# Side-chain swaps in a nanobody designed against a Burkholderiales phosphatase

The target is a protein-tyrosine-phosphatase from Burkholderiales.

Target sequence: MGFQMLEHQLAKTRVLFVCMGNVCRSPVAQAVFEKKLTQSGLAACIEVDSAGTGDHHVGQKPDSRSQHAAAFRGYSLIGQVARQITAEDFDHFDMILAMDWQNMRELQNLAPPQHRHKIELVMRYAQNSDDAEVPDPYYEEQHAFNKVVDYLEDAATGLLDVVKRRAPQPVAA

Starting nanobody, numbered sequentially rather than by an antibody scheme: EVQLVESGGGLVQAGGSLRLSCVASGIPSLSFTMAWYRQPPGNERDWVATIKPLGTYYADSVKGRFTVSRDNAKNTLYLQMNSLEPEDTATYYCWDRAYRIWGQGTLVTVSS

In silico complex, binder last:
Amino acid sequence: MGFQMLEHQLAKTRVLFVCMGNVCRSPVAQAVFEKKLTQSGLAACIEVDSAGTGDHHVGQKPDSRSQHAAAFRGYSLIGQVARQITAEDFDHFDMILAMDWQNMRELQNLAPPQHRHKIELVMRYAQNSDDAEVPDPYYEEQHAFNKVVDYLEDAATGLLDVVKRRAPQPVAA
Amino acid sequence: EVQLVESGGGLVQAGGSLRLSCVASGIPSLSFTMAWYRQPPGNERDWVATIKPLGTYYADSVKGRFTVSRDNAKNTLYLQMNSLEPEDTATYYCWDRAYRIWGQGTLVTVSS
């Protein structure tokens, strides 16, 4: 049995980050986590995307203040375009990670009952912060956008540990 | 090493079509998210299209005219460009998000 046949058996974890508009928080979460996956050699095993619960910003690039905060820390939001979560997302993704309790409530209302267990607060995975939420920075000043990156780096670190435990292991010779 | 090589660019009259290809090597499969960008002469690199497992997304300037697709068996990303306009003249680049790499680019020139 060669490695080619074992690739069919590899479990792939699919992660969706969700906020309200998909312009301030969830794009940053996606970029931060994707970078950690690439650095860990897991980019081919872990699918990552982001979406919003609302449709007000659909088609827009991430908020320029989020882009600034992310870029200062070495994260690129290039290629991200806001979209609204769909019914297909609940079936497709294994983990659906909300930024705050408002996002959580909206997702629980939208999700089919059989998929509600997939929905968690992203800060559940934070290793250093006790905060339950990533606050919405939309109506705030740049400092709030910078703090979003801090929160999401912490959460993404813990999330990486969890997905590593779920990642397939190659069969050793 | 991971490499992306674009091809299919050239000179075409307005209203014409081209299909660009981007072949990936040095990896077992294309990343989940792949994109096309373009850089018009003397301008910055602009986003054109993105393909993800569940959907495709386009800049407003190309919607309805351009189609991004992929063939995972061939590790190839495509951009079908129809109804080309002189404003589409640019060097076209593919982008692999996971490896954060660009191809070398392929020049598309659309004449009136």
């Amino acid at each position: 049995m060669g490695f080619q046949m074992l690739e069919h058996q590899l479990a792939k974890t699919r992660v969706l980050f969700v906020c309200m508009g998909n312009v301030c928080r969830s794009p940053v979460a996606q970029a931060v986590f994707e970078k950690k996956l690439t650095q860990s050699g897991l980019a081919a095993c872990i699918e990552v995307d982001s979406a919003g619960t609302g449709d007000h910003h659909v088609g827009q690039k991430p908020d320029s203040r989020s882009q600034h905060a992310a870029a200062f820390r070495g994260y690129s939001l290039i290629g991200q375009v806001a979209r609204q979560i769909t019914a297909e997302d609940f079936d497709h993704f294994d983990m659906i990670l909300a930024m705050d309790w408002q996002n959580m409530r909206e997702l629980q209302n939208l999700a089919p009952p059989q998929h509600r267990h997939k929905i968690e607060l992203v800060m559940r995975y934070a290793q250093n912060s006790d905060d339950a939420e990533v606050p919405d920075p939309y109506y705030e000043e740049q400092h709030a956008f910078n703090k979003v990156v801090d929160y999401l780096e912490d959460a993404a670190t813990g999330l990486l540990d969890v997905v590593k435990r779920r990642a397939p292991q190659p069969v050793a010779a | 090493e991971v490499q992306l090589v674009e091809s299919g660019g050239g000179l075409v009259q307005a209203g014409g079509s081209l299909r660009l290809s981007c072949v990936a090597s040095g990896i077992p499969s294309l990343s989940f998210t792949m994109a096309w960008y373009r850089q018009p002469p003397g301008n910055e690199r602009d986003w054109v299209a993105t393909i993800k497992p569940l959907g495709t997304y386009y800049a407003d300037s190309v919607k309805g005219r351009f189609t991004v697709s992929r063939d995972n068996a061939k590790n190839t990303l495509y951009l079908q460009m129809n109804s080309l306009e002189p404003e589409d003249t640019a060097t076209y680049y593919c982008w692999d998000r996971a490896y954060r790499i660009w191809g070398q680019g392929t020049l598309v020139t659309v004449s009136s």

All structures and binding effects described here are computed, not measured.

## Step 1: F32E

The first swap, F32E, replaces a binder CDR1 phenylalanine that lies against target Ala44, Cys45, Ile46 and Glu47. It is predicted to destabilize the complex, and the starting design is kept. The variant cannot be placed on the target with confidence. Glutamate probably suffers both from losing the ring's nonpolar surface and from bringing a negative charge near Glu47.

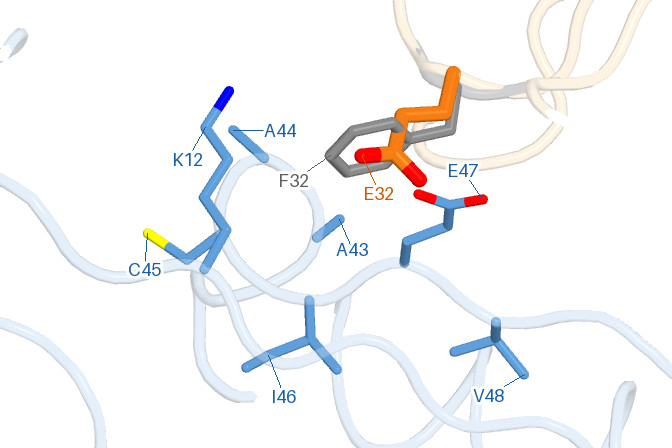
F32E is overlaid on the earlier pose near target Ala44 to Glu47, with the old side chain in gray, the new one in orange and target residues in blue. Dashes in these pictures mark polar contacts in a single prediction; a bond that most other predictions lack is treated as absent in the text.

## Step 2: L54K

In the binder's CDR2, Leu54 rests against His92 on a target helix. With L54K, the nanobody is predicted to bind more weakly than the starting design, so leucine stays. No reliable pose emerges to explain the loss, although a charged group may be a poor substitute for a hydrophobic contact.

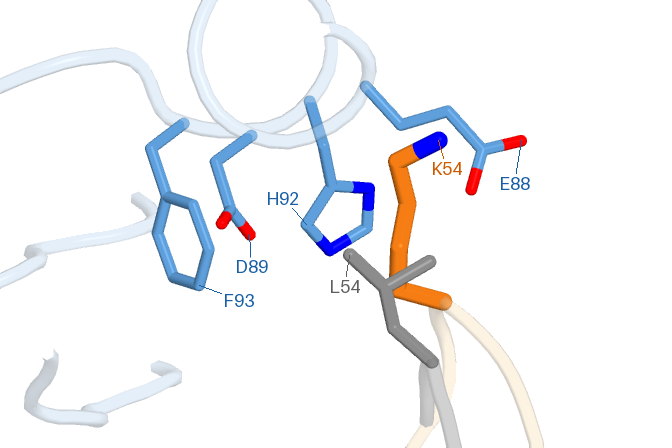
L54K is shown with target Glu88, Asp89, His92 and Phe93.

## Step 3: T50I

T50I alters a binder CDR2 threonine that only grazes target Gly79. The swap is predicted to stabilize the complex, and this variant becomes the best design so far.

Ile50 sits against Val81 in a target loop. Elsewhere, binder Asp46 gains a salt bridge to target Lys61, while binder Arg100 gains one to target Glu34 and a hydrogen bond to the backbone of target Ser76. Isoleucine keeps threonine's branched shape but is larger and nonpolar, which likely suits the valine and may help the rest of the interface settle.

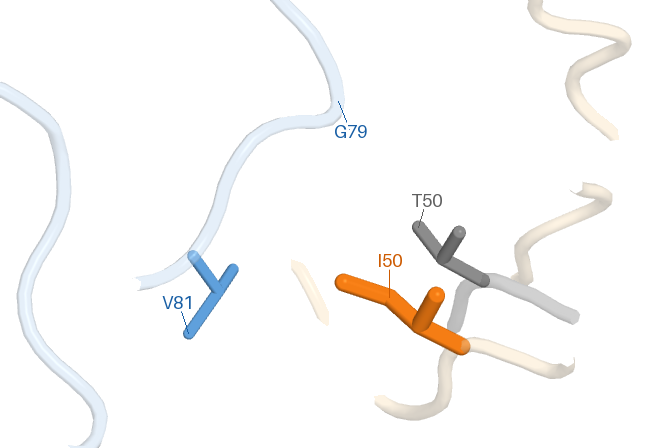
T50I is shown with target Gly79 and Val81.

## Step 4: A98W

Ala98, in the binder's CDR3, makes light contact with target Thr38 and Ala43. Enlarging it through A98W is predicted to destabilize the complex relative to the best design so far, and alanine is retained.

The tryptophan lies against target Glu34, Leu37 and Ala43. However, binder Phe32 loses target Ala44, and binder Arg100 loses its bonds to target Glu34 and Ser76. The bulky ring appears to make its contacts at the expense of others nearby.

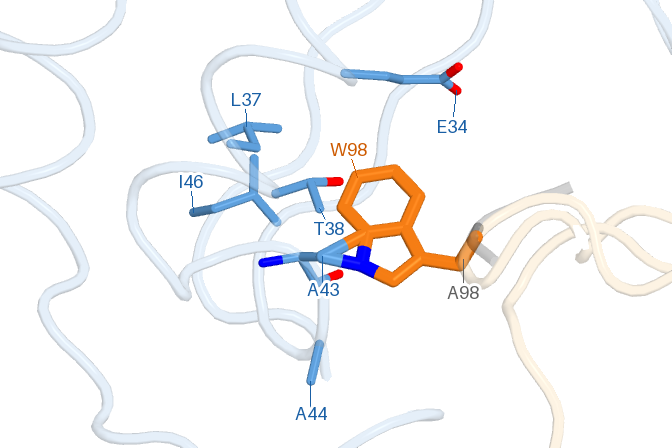
A98W is shown with target Glu34, Leu37, Thr38, Ala43 and Ala44.

## Step 5: P28L

P28L replaces a binder CDR1 proline that has no persistent contact with the target. Predicted binding is essentially unchanged, and the swap is not carried forward. Leucine finds no lasting partner either, so its hydrophobic surface presumably has nothing to contribute.

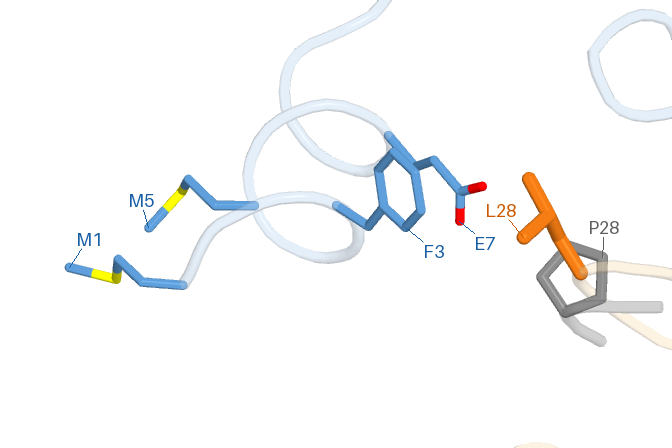
P28L is shown with target Met1, Phe3, Met5 and Glu7.

## Step 6: L54M

In the best design so far, binder Leu54 contacts target Glu88, Asp89 and His92. L54M is predicted to neither stabilize nor destabilize the complex appreciably, so leucine remains.

Methionine keeps these contacts and reaches target Phe93, while binder Tyr37 comes to rest against target Ile78. The added contacts bring no evident benefit, suggesting that either of these uncharged, hydrophobic side chains serves the site.

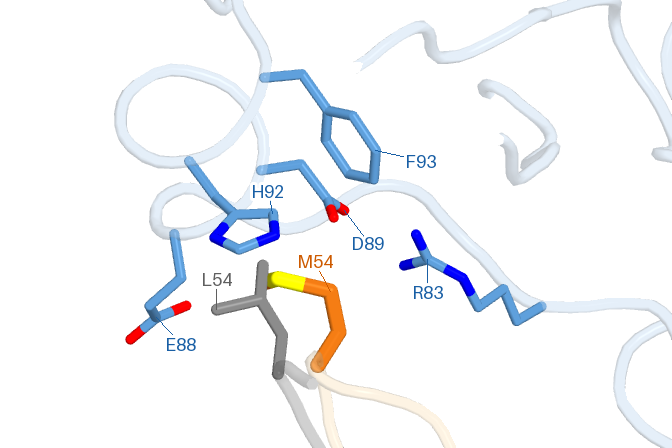
L54M is shown with target Arg83, Glu88, Asp89, His92 and Phe93.

## Step 7: S29I

S29I changes a binder CDR1 serine that does not consistently touch the target. The variant is predicted to bind about as tightly as the best design so far and is set aside.

Ile29 just brushes target Gln9, and the pose shifts. Binder Phe32 picks up target Ala11, while binder Arg100 loses its hydrogen bond to target Ser76. These changes may offset one another.

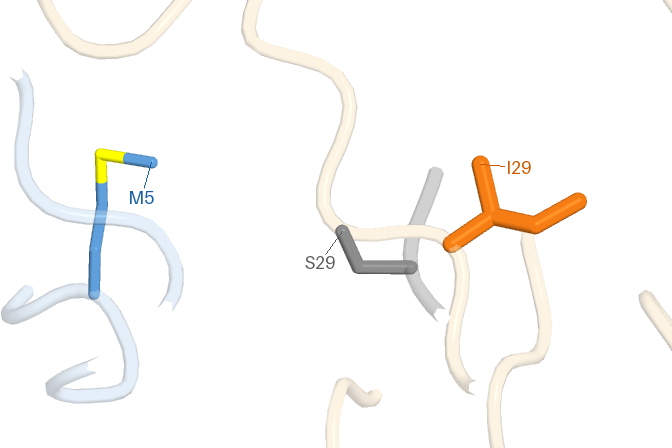
S29I is shown with target Met5.

## Step 8: L54E

L54E puts an acid in place of the binder leucine that lies against target Glu88, Asp89 and His92. The complex is predicted to be strongly destabilized, and the best design so far stands. The variant has no dependable pose. A plausible cause is the loss of hydrophobic contact, compounded by repulsion from the target's Glu88 and Asp89.

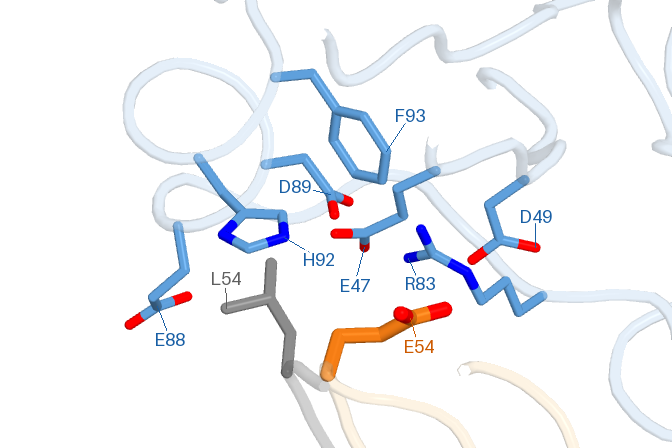
L54E is shown with target Arg83, Glu88, Asp89, His92 and Phe93.

## Step 9: F32N

Binder Phe32 covers target Ala44, Ile46 and Glu47, where a loop runs into a strand. After F32N, the nanobody is predicted to bind far more weakly, so phenylalanine is kept.

Asparagine retains only the contact with Glu47. Because this neutral side chain is unfavorable, as glutamate was, charge alone is unlikely to explain both results. The patch seems to need a large nonpolar surface.

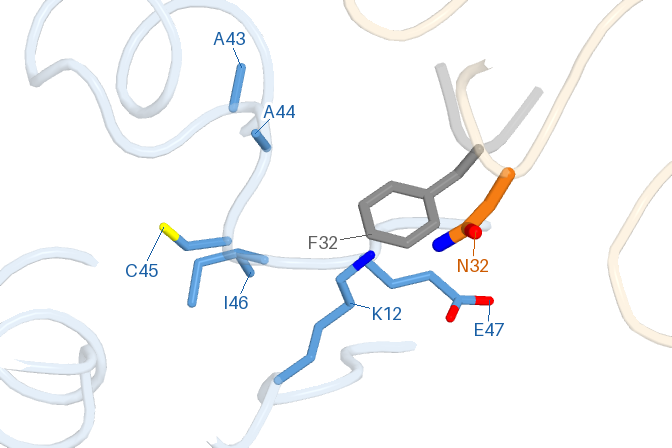
F32N is shown with target Lys12 and Ala43 to Glu47.

## Step 10: R97S

Arg97, in the binder's CDR3, contacts target Glu34 and Gln80, forming a salt bridge with Glu34 and a hydrogen bond to the backbone of target Gly79. R97S is predicted to tighten binding, and it joins T50I in the best design so far.

Serine makes only slight contact with Glu34, and binder Tyr37 now lies against Gly79. The contacts do not readily explain the gain. Confining and desolvating a long, charged arginine may cost more than its bonds return, especially since binder Arg100 already pairs with Glu34.

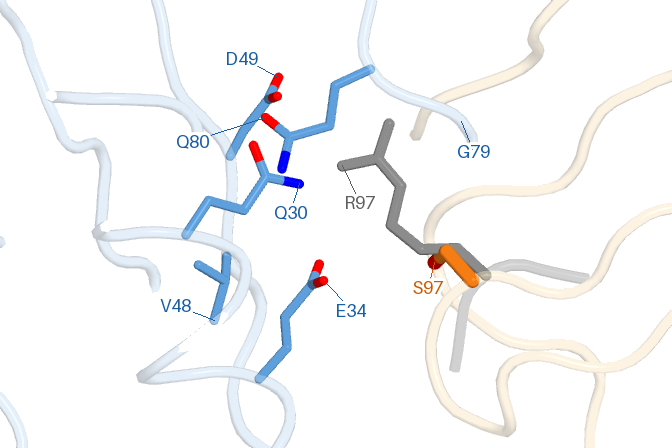
R97S is shown with target Gln30, Glu34, Gly79 and Gln80.

## Step 11: L54K

L54K is now tested on the design carrying Ile50 and Ser97, where binder Leu54 still touches target Glu88, Asp89 and His92. A large destabilization is predicted, and the swap is dropped.

Lysine contacts target Asp89, His92 and Phe93 and forms a salt bridge with Asp89, but its charge also sits close to target Arg83. That repulsion, with the cost of partly burying a charge, probably outweighs the new bridge.

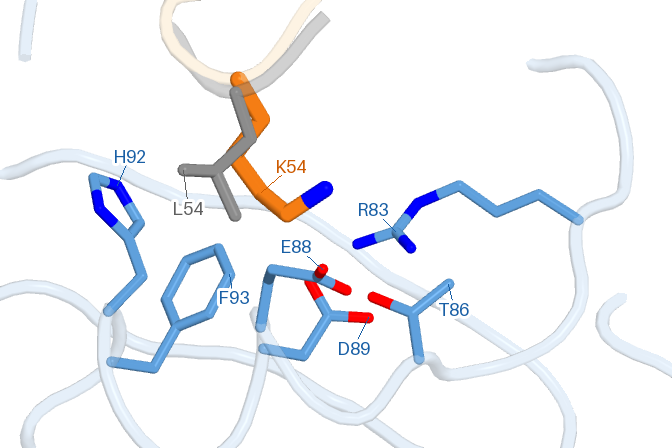
L54K is shown with target Arg83, Glu88, Asp89, His92 and Phe93.

## Step 12: I50N

I50N substitutes a polar side chain of similar size for the binder isoleucine that rests on target Val81. This variant is predicted to bind much more weakly than the best design so far, which keeps Ile50.

Asparagine only skims target Gly79 and Val81, and the salt bridge between binder Asp46 and target Lys61 disappears. Both threonine and asparagine fare worse than isoleucine, pointing to hydrophobic contact with Val81 as this position's main contribution.

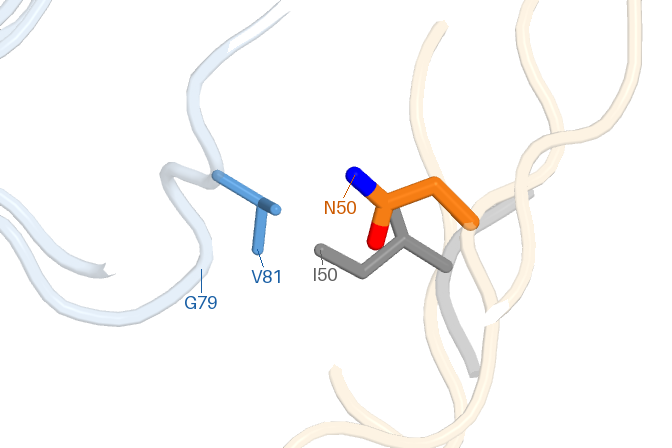
I50N is shown with target Gly79 and Val81.

## Step 13: R100Q

Binder Arg100, in CDR3, forms a salt bridge with target Glu34 and a hydrogen bond to the backbone of target Ser76. R100Q leaves the predicted stability of the complex about the same, and arginine stays.

Glutamine gives up the salt bridge but keeps the hydrogen bond, and binder Phe32 gains contact with target Ala11. A positive charge therefore appears dispensable here.

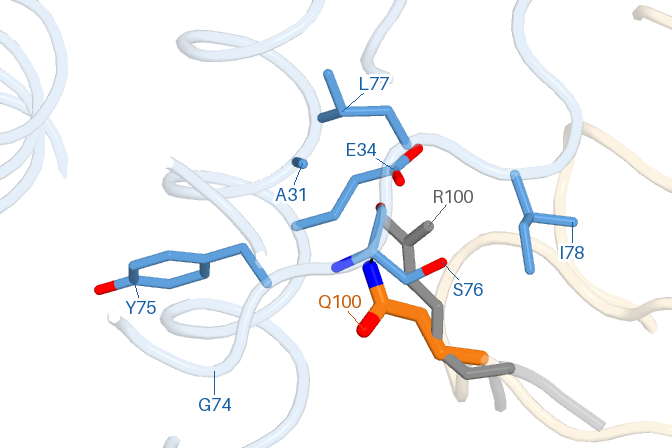
R100Q is shown with target Ala31, Glu34, Ser76 and Ile78.

## Step 14: R100I

R100I replaces the same binder arginine, the partner of target Glu34 and Ser76, with a nonpolar residue. Weaker binding is predicted, so the best design so far is unchanged.

Isoleucine forms neither bond and makes only marginal contact with Ser76. The comparison with glutamine suggests that the position favors a long polar side chain able to donate a hydrogen bond. That bond may not be the whole explanation, since S29I lost it without a net penalty.

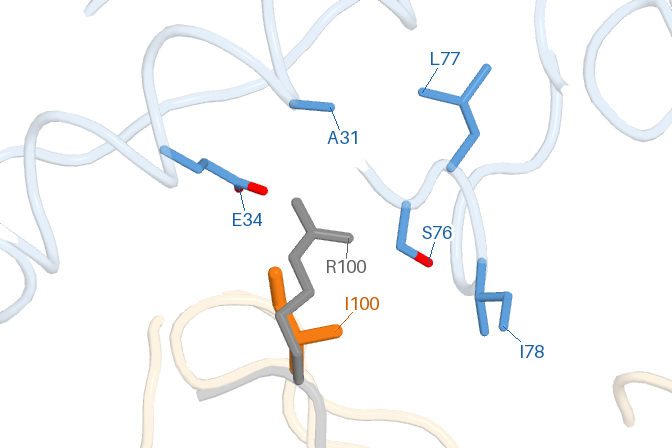
R100I is shown with target Ala31, Glu34, Ser76 and Ile78.

## Step 15: S97Q

S97Q lengthens the binder serine that lightly touches target Glu34. The swap is predicted to stabilize the complex and is carried forward with Ile50.

Gln97 lies against target Gly79, while binder Tyr37 no longer does. The contacts offer only a partial explanation. Glutamine may fill the space beside this loop better than serine while avoiding arginine's charge and bulk.

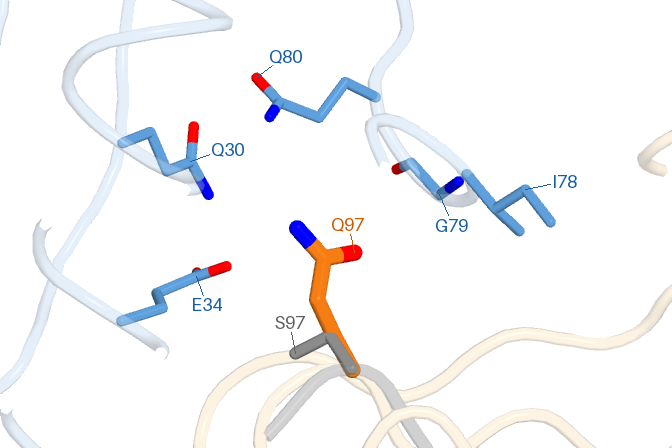
S97Q is shown with target Gln30, Glu34, Ile78, Gly79 and Gln80.

## Step 16: K52D

Binder Lys52, in CDR2, lies against Asp49 on a target strand and forms a salt bridge with it, despite the like charge of target Arg83 nearby. Reversing the charge with K52D is predicted to destabilize the complex greatly, and lysine is retained.

No trustworthy pose is found. Aspartate would turn the attraction to Asp49 into repulsion, and any attraction to Arg83 apparently cannot compensate.

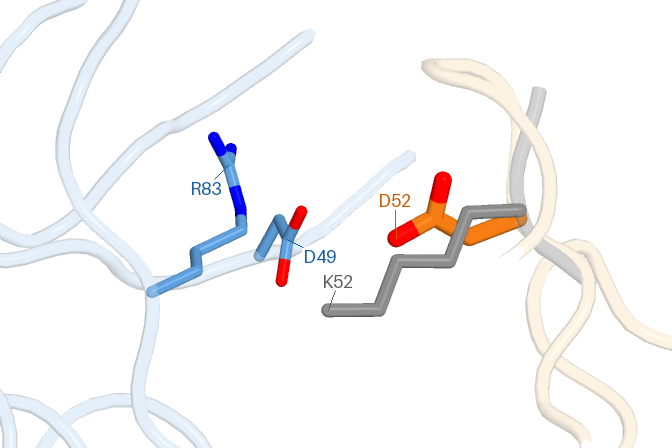
K52D is overlaid on the earlier pose beside target Asp49 and Arg83.

## Step 17: L54R

L54R introduces arginine where binder Leu54 meets target Glu88, Asp89 and His92. The variant is predicted to bind more weakly than the best design so far and is not adopted.

Arginine contacts target Glu88, His92 and Phe93, hydrogen-bonds to Thr86 and forms a salt bridge with Asp89. Like lysine, it also approaches target Arg83. Binder Phe32 gains target Ala11 but loses Cys45. With acidic and basic target residues so close together, this site seems to penalize either charge while accepting leucine or methionine.

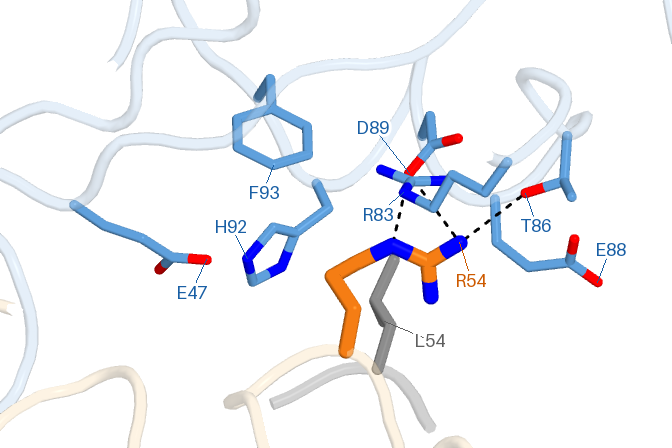
L54R is shown with target Arg83, Thr86, Glu88, Asp89, His92 and Phe93.

## The resulting design

The best design overall comes from step 15 and carries T50I and R97Q, the latter reached by way of serine. It is predicted to bind far more tightly than the starting nanobody, and its interface is modelled with confidence.

Final sequence: EVQLVESGGGLVQAGGSLRLSCVASGIPSLSFTMAWYRQPPGNERDWVAIIKPLGTYYADSVKGRFTVSRDNAKNTLYLQMNSLEPEDTATYYCWDQAYRIWGQGTLVTVSS

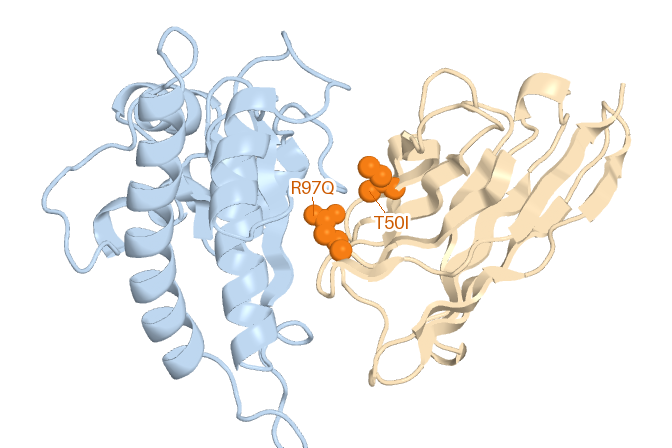
The whole final complex is shown with the target in pale blue, the binder in pale orange and the side chains that differ from the start as orange spheres.

## What this target wants from a binder

The predictions favor hydrophobic side chains at three binder positions: phenylalanine at 32 against target Lys12 and Ala44 to Glu47, isoleucine at 50 against target Val81, and leucine or methionine at 54 against target Glu88, Asp89 and His92. They also favor lysine at 52, paired with target Asp49.

In CDR3, the preferred residues are neutral glutamine at 97 beside target Gly79, small alanine at 98, whose backbone hydrogen-bonds to target Thr38, and arginine or glutamine at 100, reaching the backbone of target Ser76. Positions 28 and 29 appear to matter little.

Other modelled contacts were not tested by swaps. Binder Tyr37 hydrogen-bonds to the backbone of target Gly79, and binder Asp46 pairs with target Lys61. Binder Trp47 rests on target Val81, Pro53 on Glu47, Tyr57 on Arg83, Tyr99 on Thr38, and both Trp95 and Trp102 on Ile78.

The predictions argue against polar replacements at 32 or 50, an acid at 52, either charge at 54, a bulky ring at 98 and isoleucine at 100. They also caution against valuing a salt bridge for its own sake: predicted binding improves when the one at 97 is removed and weakens when one is added at 54.